Scientist: The target is a DUF306 domain-containing protein from Streptomyces: MSVGRARCAVISLALGLAMTLSGCSTAGTSAVDTDGLPGVWTGSGGGRVEFHADGRFSMKGIPVESIAFTWSEPRNGATRVSGAGTWEQHDVDEDTLLLMIDAGGSFPTDEEVASLMVAEDGPPQVLFFSTNVDKPYGYEIRKNS

The starting minibinder is: PSLEELEELLKEMLPIYDVMAKIRDRLKREYEEGEVSYSTLMGIKQLYPGIYRRIKVVEKKIAELQ

Structure prediction before any mutation:
Amino acid sequence: MSVGRARCAVISLALGLAMTLSGCSTAGTSAVDTDGLPGVWTGSGGGRVEFHADGRFSMKGIPVESIAFTWSEPRNGATRVSGAGTWEQHDVDEDTLLLMIDAGGSFPTDEEVASLMVAEDGPPQVLFFSTNVDKPYGYEIRKNS
Amino acid sequence: PSLEELEELLKEMLPIYDVMAKIRDRLKREYEEGEVSYSTLMGIKQLYPGIYRRIKVVEKKIAELQ
Repeated sequence: MSVGRARCAVISLALGLAMTLSGCSTAGTSAVDTDGLPGVWTGSGGGRVEFHADGRFSMKGIPVESIAFTWSEPRNGATRVSGAGTWEQHDVDEDTLLLMIDAGGSFPTDEEVASLMVAEDGPPQVLFFSTNVDKPYGYEIRKNS
Repeated sequence: PSLEELEELLKEMLPIYDVMAKIRDRLKREYEEGEVSYSTLMGIKQLYPGIYRRIKVVEKKIAELQ
């Protein structure tokens, strides 16, 4: 935002439009809004994540490529996965929400993690799975209103 | 896996995580200054969570043996 803008009626309209500073805020660099997180979030093709205020989450229909599967393989070769566990905002990296995934559903062990980052500021924010380094934006989820 | 083996593994993993966190912080600063690409920053941010999760799993196994 430029500080040196002149003051007149045109500037008043420009200030209203200039409040769309989102061009300087890029994906994955905004802090995750954990106060707005609890609820149901959906993505394309029927993916669903439900966050609870107590730190639990569940998910279903999430494209398998959204999860790195660093330590295991998806049960039954699933192309869309289900699972549950806990979420936390990492102390060192507030722009990253970690999903600590328990064994169950498509996950044979409790060793996997997923990351969500902010695709668009809100409120409510749009989040994306940031596990696949080959794609600048991963699978996006949006809060149901 | 014995308690001693798990504790040795944790001792090796924690410095690796610390280095990755320092690299992430430097790359975040350099990205904000326009000196590194978005893809470079996201590469490190997408890699460190796996080691973090593994550390938490090892810590849980140690606690279970006590």

Colleague: Every structure and outcome here is a prediction, with no laboratory measurement behind it.

Scientist: Round one is K28I/K56F. Binder K28 forms a salt bridge with target D95, and binder K56 rests against target M100. Upgrade or downgrade?

Colleague: A large predicted downgrade, with no dependable binding pose. Isoleucine cannot pair with aspartate and phenylalanine may crowd M100, but the two effects can't be separated.

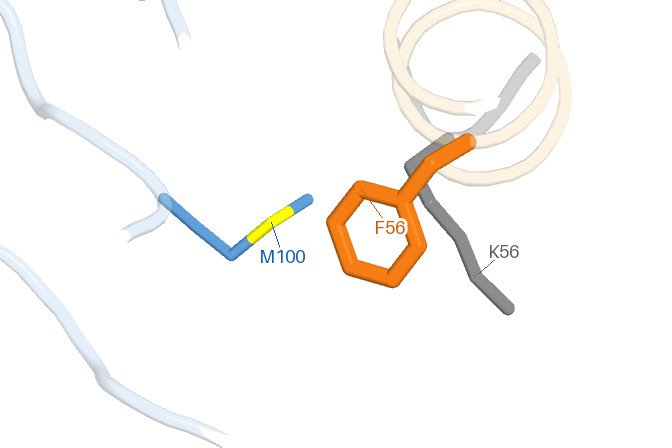
K56F beside target M100, overlaid on the earlier pose, with the old side chain gray, the new one orange and target residues blue. Only one of the repeated predictions is pictured each time, with dashes for its possible hydrogen bonds; a bond that most other predictions lack is treated as absent in the text.

Scientist: Next is R53I, on the binder's second helix. The arginine lies against target M100, E111, E112 and V113 and hydrogen-bonds to the backbone of I101, D110 and E112. How would you characterise the outcome?

Colleague: Predicted binding is impaired, and the pose is uncertain. Isoleucine cannot make those hydrogen bonds, which may matter in this particular design.

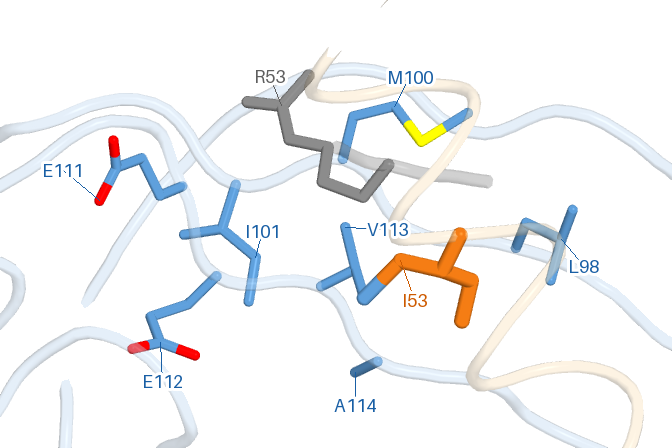
R53I among target M100, I101, E111, E112 and V113.

Scientist: Now Y31F/Y38F. Binder Y31 hydrogen-bonds to target T26 and touches T29, while Y38 sits against target A27 and bonds to its backbone. Does that weaken or strengthen binding?

Colleague: It weakens it in the prediction, leaving no clear placement. Both rings lose their hydroxyls, so at least one probably helps hold this target loop.

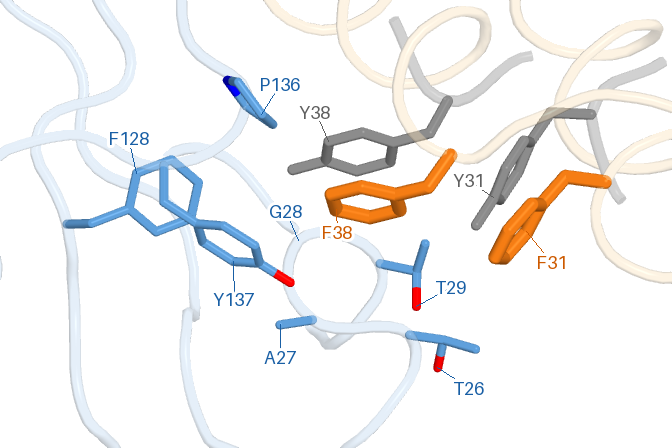
Y31F/Y38F near target T26, A27, G28 and T29.

Scientist: What about Q46Y/K56F? Binder Q46 nestles along the target's S130 to V133 loop, bonding to the backbone at both ends, and K56 touches target M100. Where does this land relative to the running best?

Colleague: Far below it, with no convincing modelled pose. Tyrosine may be too bulky for that loop. However, K56F appears in both steep drops so far and could share the blame.

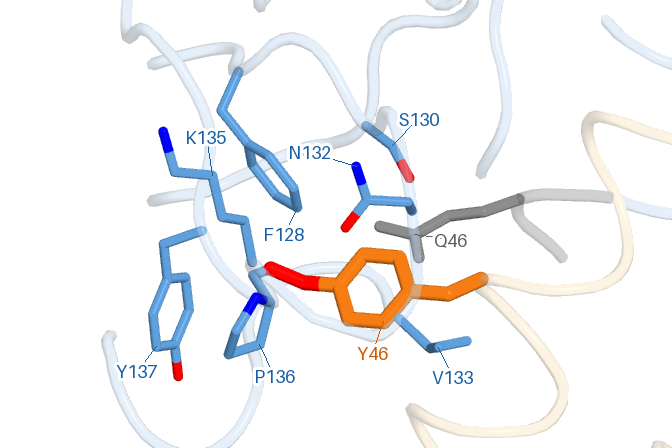
Q46Y beside target S130, N132 and V133.

Scientist: K28A comes alone, replacing the binder lysine that pairs with target D95. Keep it or drop it?

Colleague: Drop it; predicted binding suffers and the pose is unresolved. Alanine has neither charge nor reach, which suggests this first-helix salt bridge is useful.

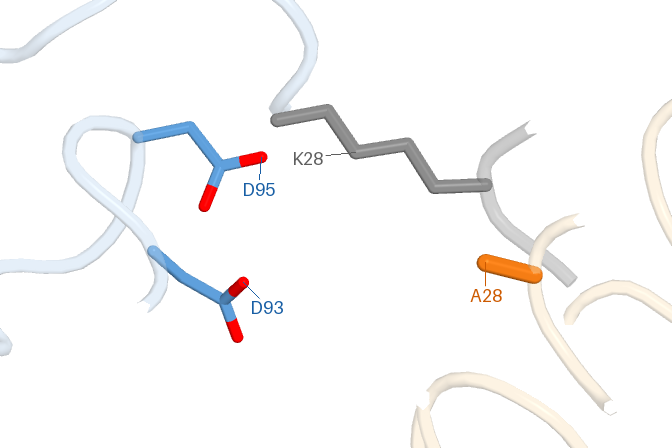
K28A near target D93 and D95.

Scientist: Then R54Y. The binder's arginine leans on target W71 and pairs with E111. Does tyrosine favour binding or disfavour it?

Colleague: The prediction disfavours it and gives no reliable pose. A ring might stack on tryptophan, but it cannot replace the positive charge facing the glutamate.

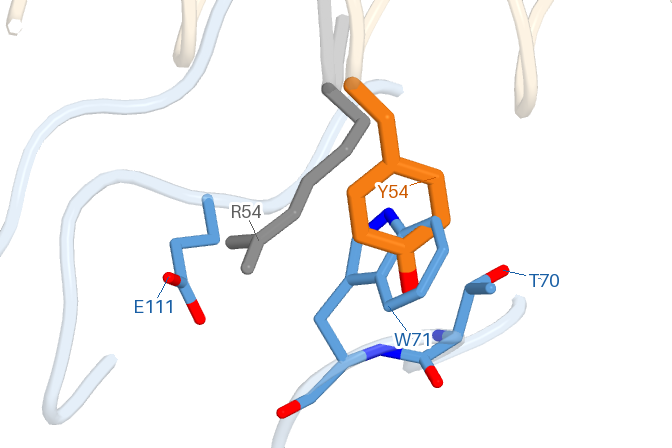
R54Y near target W71 and E111, overlaid on the earlier pose.

Scientist: Binder K45 bridges to both D93 and D95 on the target and touches M117. Is K45L an upgrade or a downgrade?

Colleague: A severe predicted downgrade, without a settled pose. Leucine might suit the methionine, but it would leave two aspartates facing a nonpolar group.

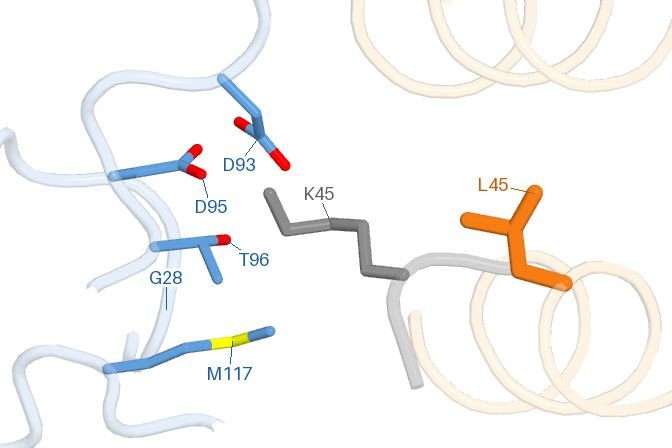
K45L near target D93, D95 and M117, overlaid on the earlier pose.

Scientist: K45S puts a small polar residue in place of that same doubly paired lysine. How does it fare?

Colleague: Predicted binding is badly impaired, and again no pose is trustworthy. Polarity alone seems insufficient, so the site probably needs lysine's length and charge. The starting design remains the running best.

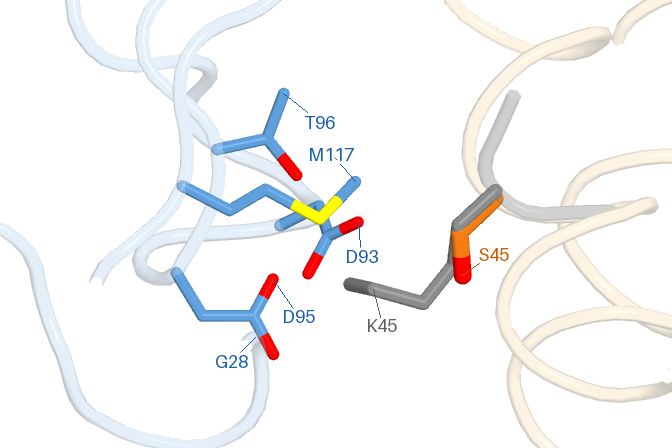
K45S near target D93, D95 and M117, overlaid on the earlier pose.

Scientist: Binder Y48 lies against target D93 and hydrogen-bonds to it. Does Y48L weaken or strengthen binding?

Colleague: It strengthens predicted binding and becomes the running best. The leucine has no consistent target contact, while binder K45 gains a hydrogen bond to the backbone of target G28. Removing the ring may let its neighbours settle, though the contacts don't fully explain the gain.

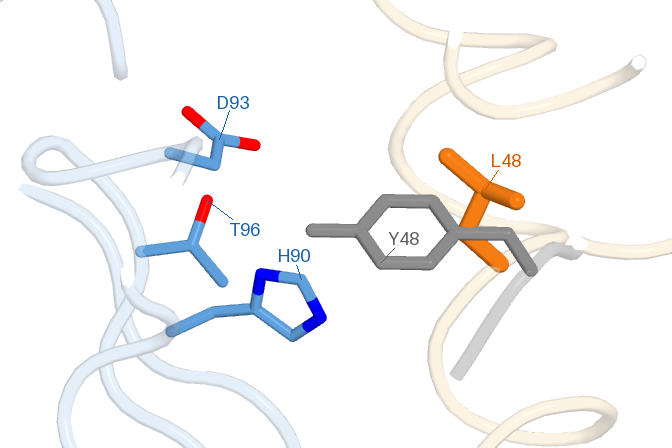
Y48L near target H90, D93 and T96.

Scientist: With L48 in place, we come to Y52W. Binder Y52 hydrogen-bonds to target E88 and fits against it, H90, L98 and M100. Above or below the running best?

Colleague: Far below in the prediction, with its placement in doubt. Tryptophan is larger and lacks the hydroxyl, so it probably fits this strand surface poorly and gives up the bond to E88.

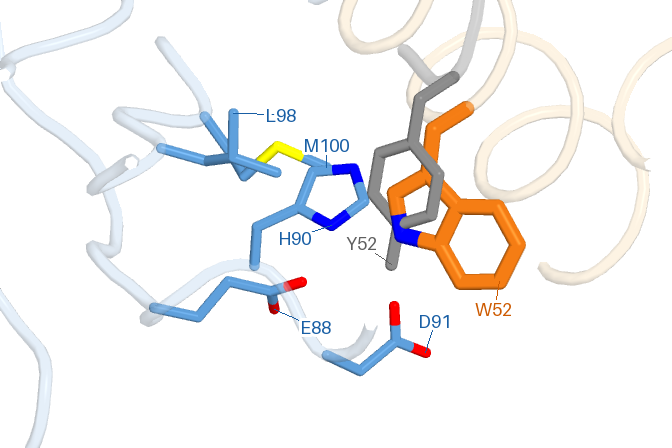
Y52W among target E88, H90, L98 and M100.

Scientist: Next, G50A/R54N. Binder G50 only grazes target W71 and V113, and R54 touches W71 and pairs with E111. Would you keep the variant?

Colleague: No, predicted binding suffers. A50 makes no lasting contact. N54 touches W71 and hydrogen-bonds to it, but the E111 salt bridge is gone. Binder K28 also loses target D95, and binder Y52 loses target E88. Lost charge at 54 would fit the R54Y result, although G50A may contribute.

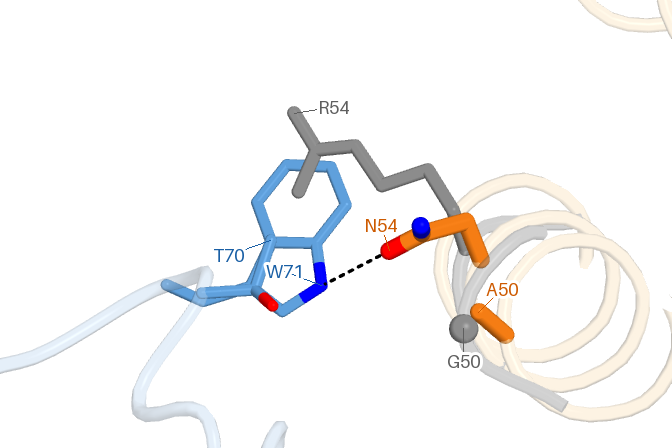
G50A/R54N near target T70 and W71, with the old binder overlaid on the new pose.

Scientist: R53D replaces the binder arginine that touches target M100 and V113 and bonds to the backbone around D110 and E112. Is that favourable for binding?

Colleague: It is strongly disfavoured, and no credible pose is predicted. Aspartate brings negative charge toward target D110, E111 and E112, so repulsion is a likely cause.

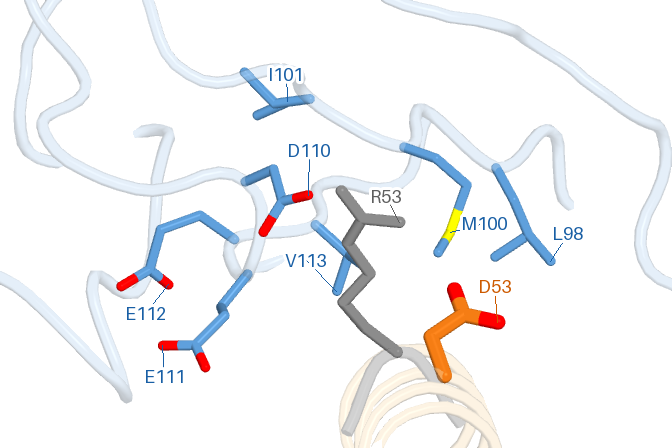
R53D near target M100, D110, E111 and E112.

Scientist: R53I returns, now in the design carrying L48, where the arginine has the contacts we just discussed. Upgrade or downgrade?

Colleague: A large predicted upgrade, and the new running best. I53 sits against target M100, E111 and V113. On the first helix, binder Y17 gains a hydrogen bond to target D91, and both Y17 and A21 meet target V92. Meanwhile binder Q46 loses target T131, and binder P49 loses target V113.

The only sequence difference from round two is Y48L, so the mutation's value depends on its background. Perhaps the smaller residue at 48 lets the helices seat so that isoleucine's nonpolar contacts outweigh the lost hydrogen bonds.

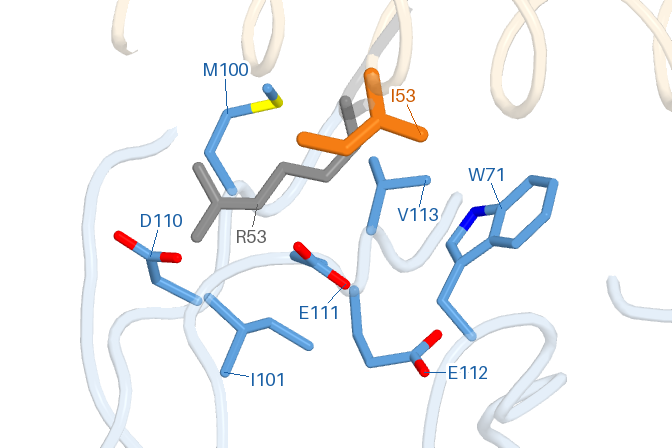
R53I among target M100, E111 and V113.

Scientist: On that design comes V19E. Binder V19, in the first helix, has no regular contact with the target. What is the outcome?

Colleague: Predicted binding is essentially unchanged, so V19 stays. The glutamate doesn't engage the target either, which probably explains the tolerance. Binder L48 picks up target V92 without apparent benefit.

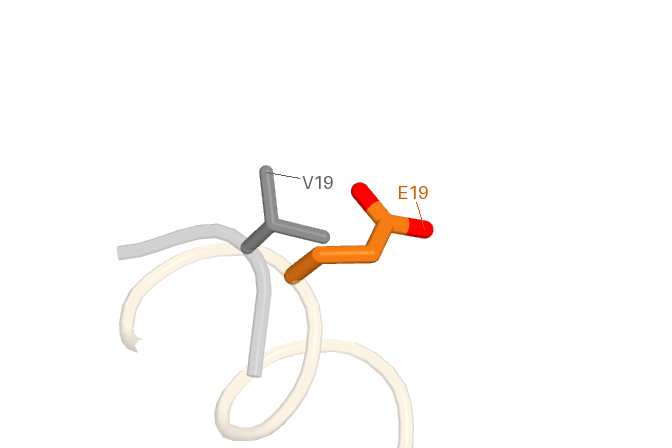
V19E, with no target residue near enough to show.

Scientist: Now L48K/K60R. Binder L48 brushes target H90 and V92, and K60 forms a salt bridge with target D110. Weaker or stronger?

Colleague: Much weaker in the prediction, with no secure pose. Arginine retains the charge at 60, so I suspect the lysine at 48, beside the target's valine. Neither mutation appears alone, though.

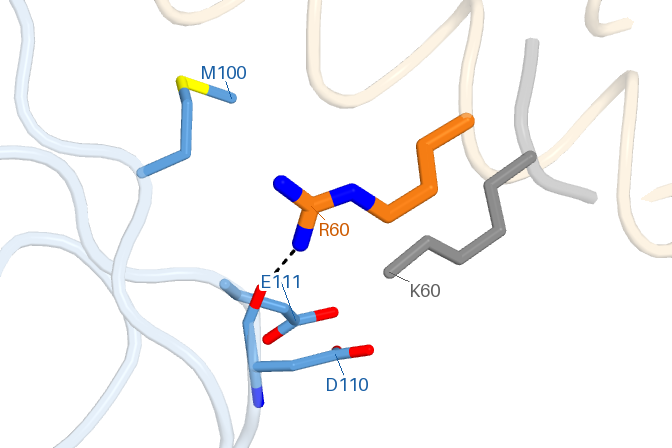
K60R near target M100, D110 and E111.

Scientist: Then R24H/Q46N. Here binder R24 touches target D93 and pairs with D93, E94 and D95. Binder Q46 contacts target N132 and V133, bonding to their backbone and to S130. Where does the variant land?

Colleague: Above the running best in the prediction, so it takes over. H24 stays against target D93 and hydrogen-bonds to it and to the V92 backbone. N46 keeps the S130 bond and lies along T131 and N132, and binder L48 meets target V92.

Besides R24's salt bridges, binder K28 loses target E94, Y38 loses target S25, and K45 loses its bond to target G28. Shorter side chains may fit these loops more closely, but neither mutation can take the credit alone.

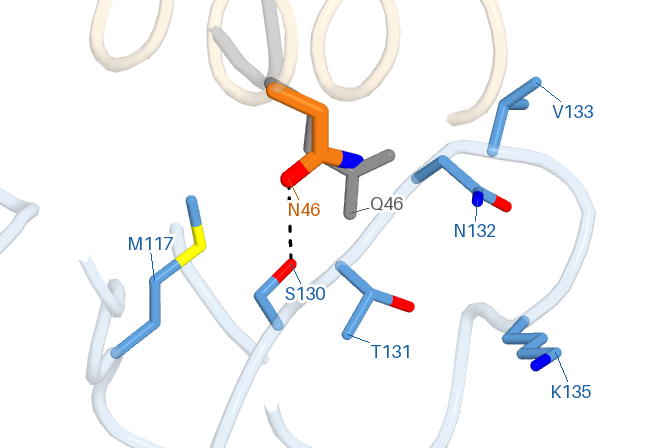
Q46N beside target S130, T131, N132 and V133.

Scientist: Binder P49, in the second helix, rests on target L98 and V113. Keep P49S or drop it?

Colleague: Drop it; predicted binding suffers greatly. The serine only skims target H90 and T96. Binder Y17 trades its hydrogen bond to target H90 for simple contact, and N46 loses target S130 and T131, although Y38 gains target S25 and T29. Proline's nonpolar ring probably fills that patch, and its effect on helix shape may matter too.

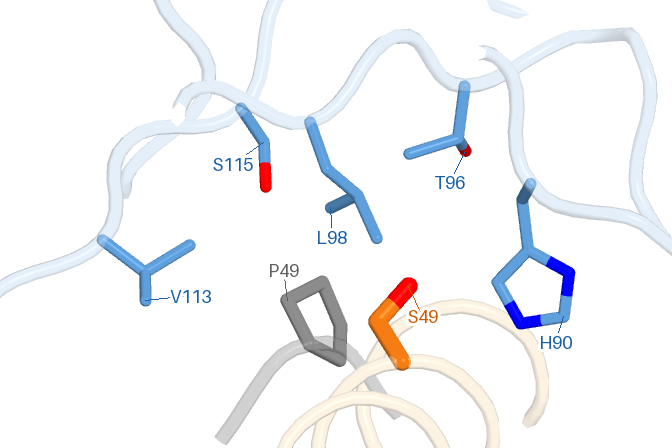
P49S near target H90, T96, L98 and V113.

Scientist: Which design is best overall?

Colleague: The one carrying R24H/Q46N/Y48L/R53I, predicted to bind far better than the start and with a confidently modelled interface: PSLEELEELLKEMLPIYDVMAKIHDRLKREYEEGEVSYSTLMGIKNLLPGIYIRIKVVEKKIAELQ

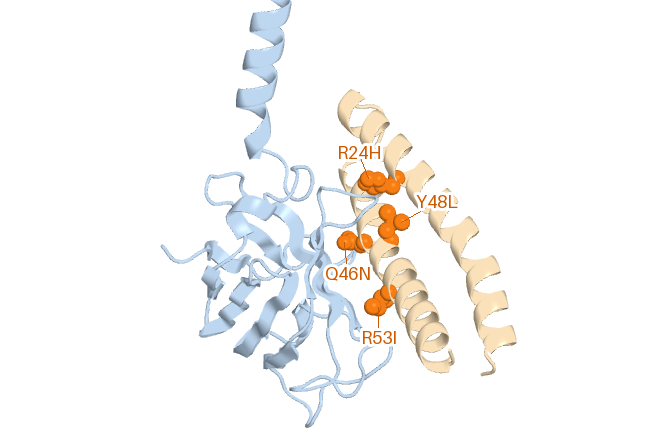
The final complex, with the target pale blue, the binder pale orange and the side chains that differ from the start as orange spheres.

Scientist: So what does this target want from a binder?

Colleague: The predictions favour a nonpolar centre bordered by positive charges. Binder P49, Y52 and I53 cover target L98, M100 and V113, with Y52 also bonding to E88. Isoleucine at 53 helps only with leucine replacing tyrosine at 48. Binder K45 and K28 meet the target's D93 to D95 loop, and R54 pairs with target E111.

At the edges, the predictions favour compact hydrogen-bonding residues, H24 and N46, as a pair, and retaining the two tyrosines at 31 and 38. They argue against removing the charge at 28, 45 or 54, putting an acid at 53, enlarging Y52 to tryptophan or replacing P49 with serine. Tyrosine at 46, lysine at 48 and phenylalanine at 56 are also suspect, though each is seen only alongside another mutation.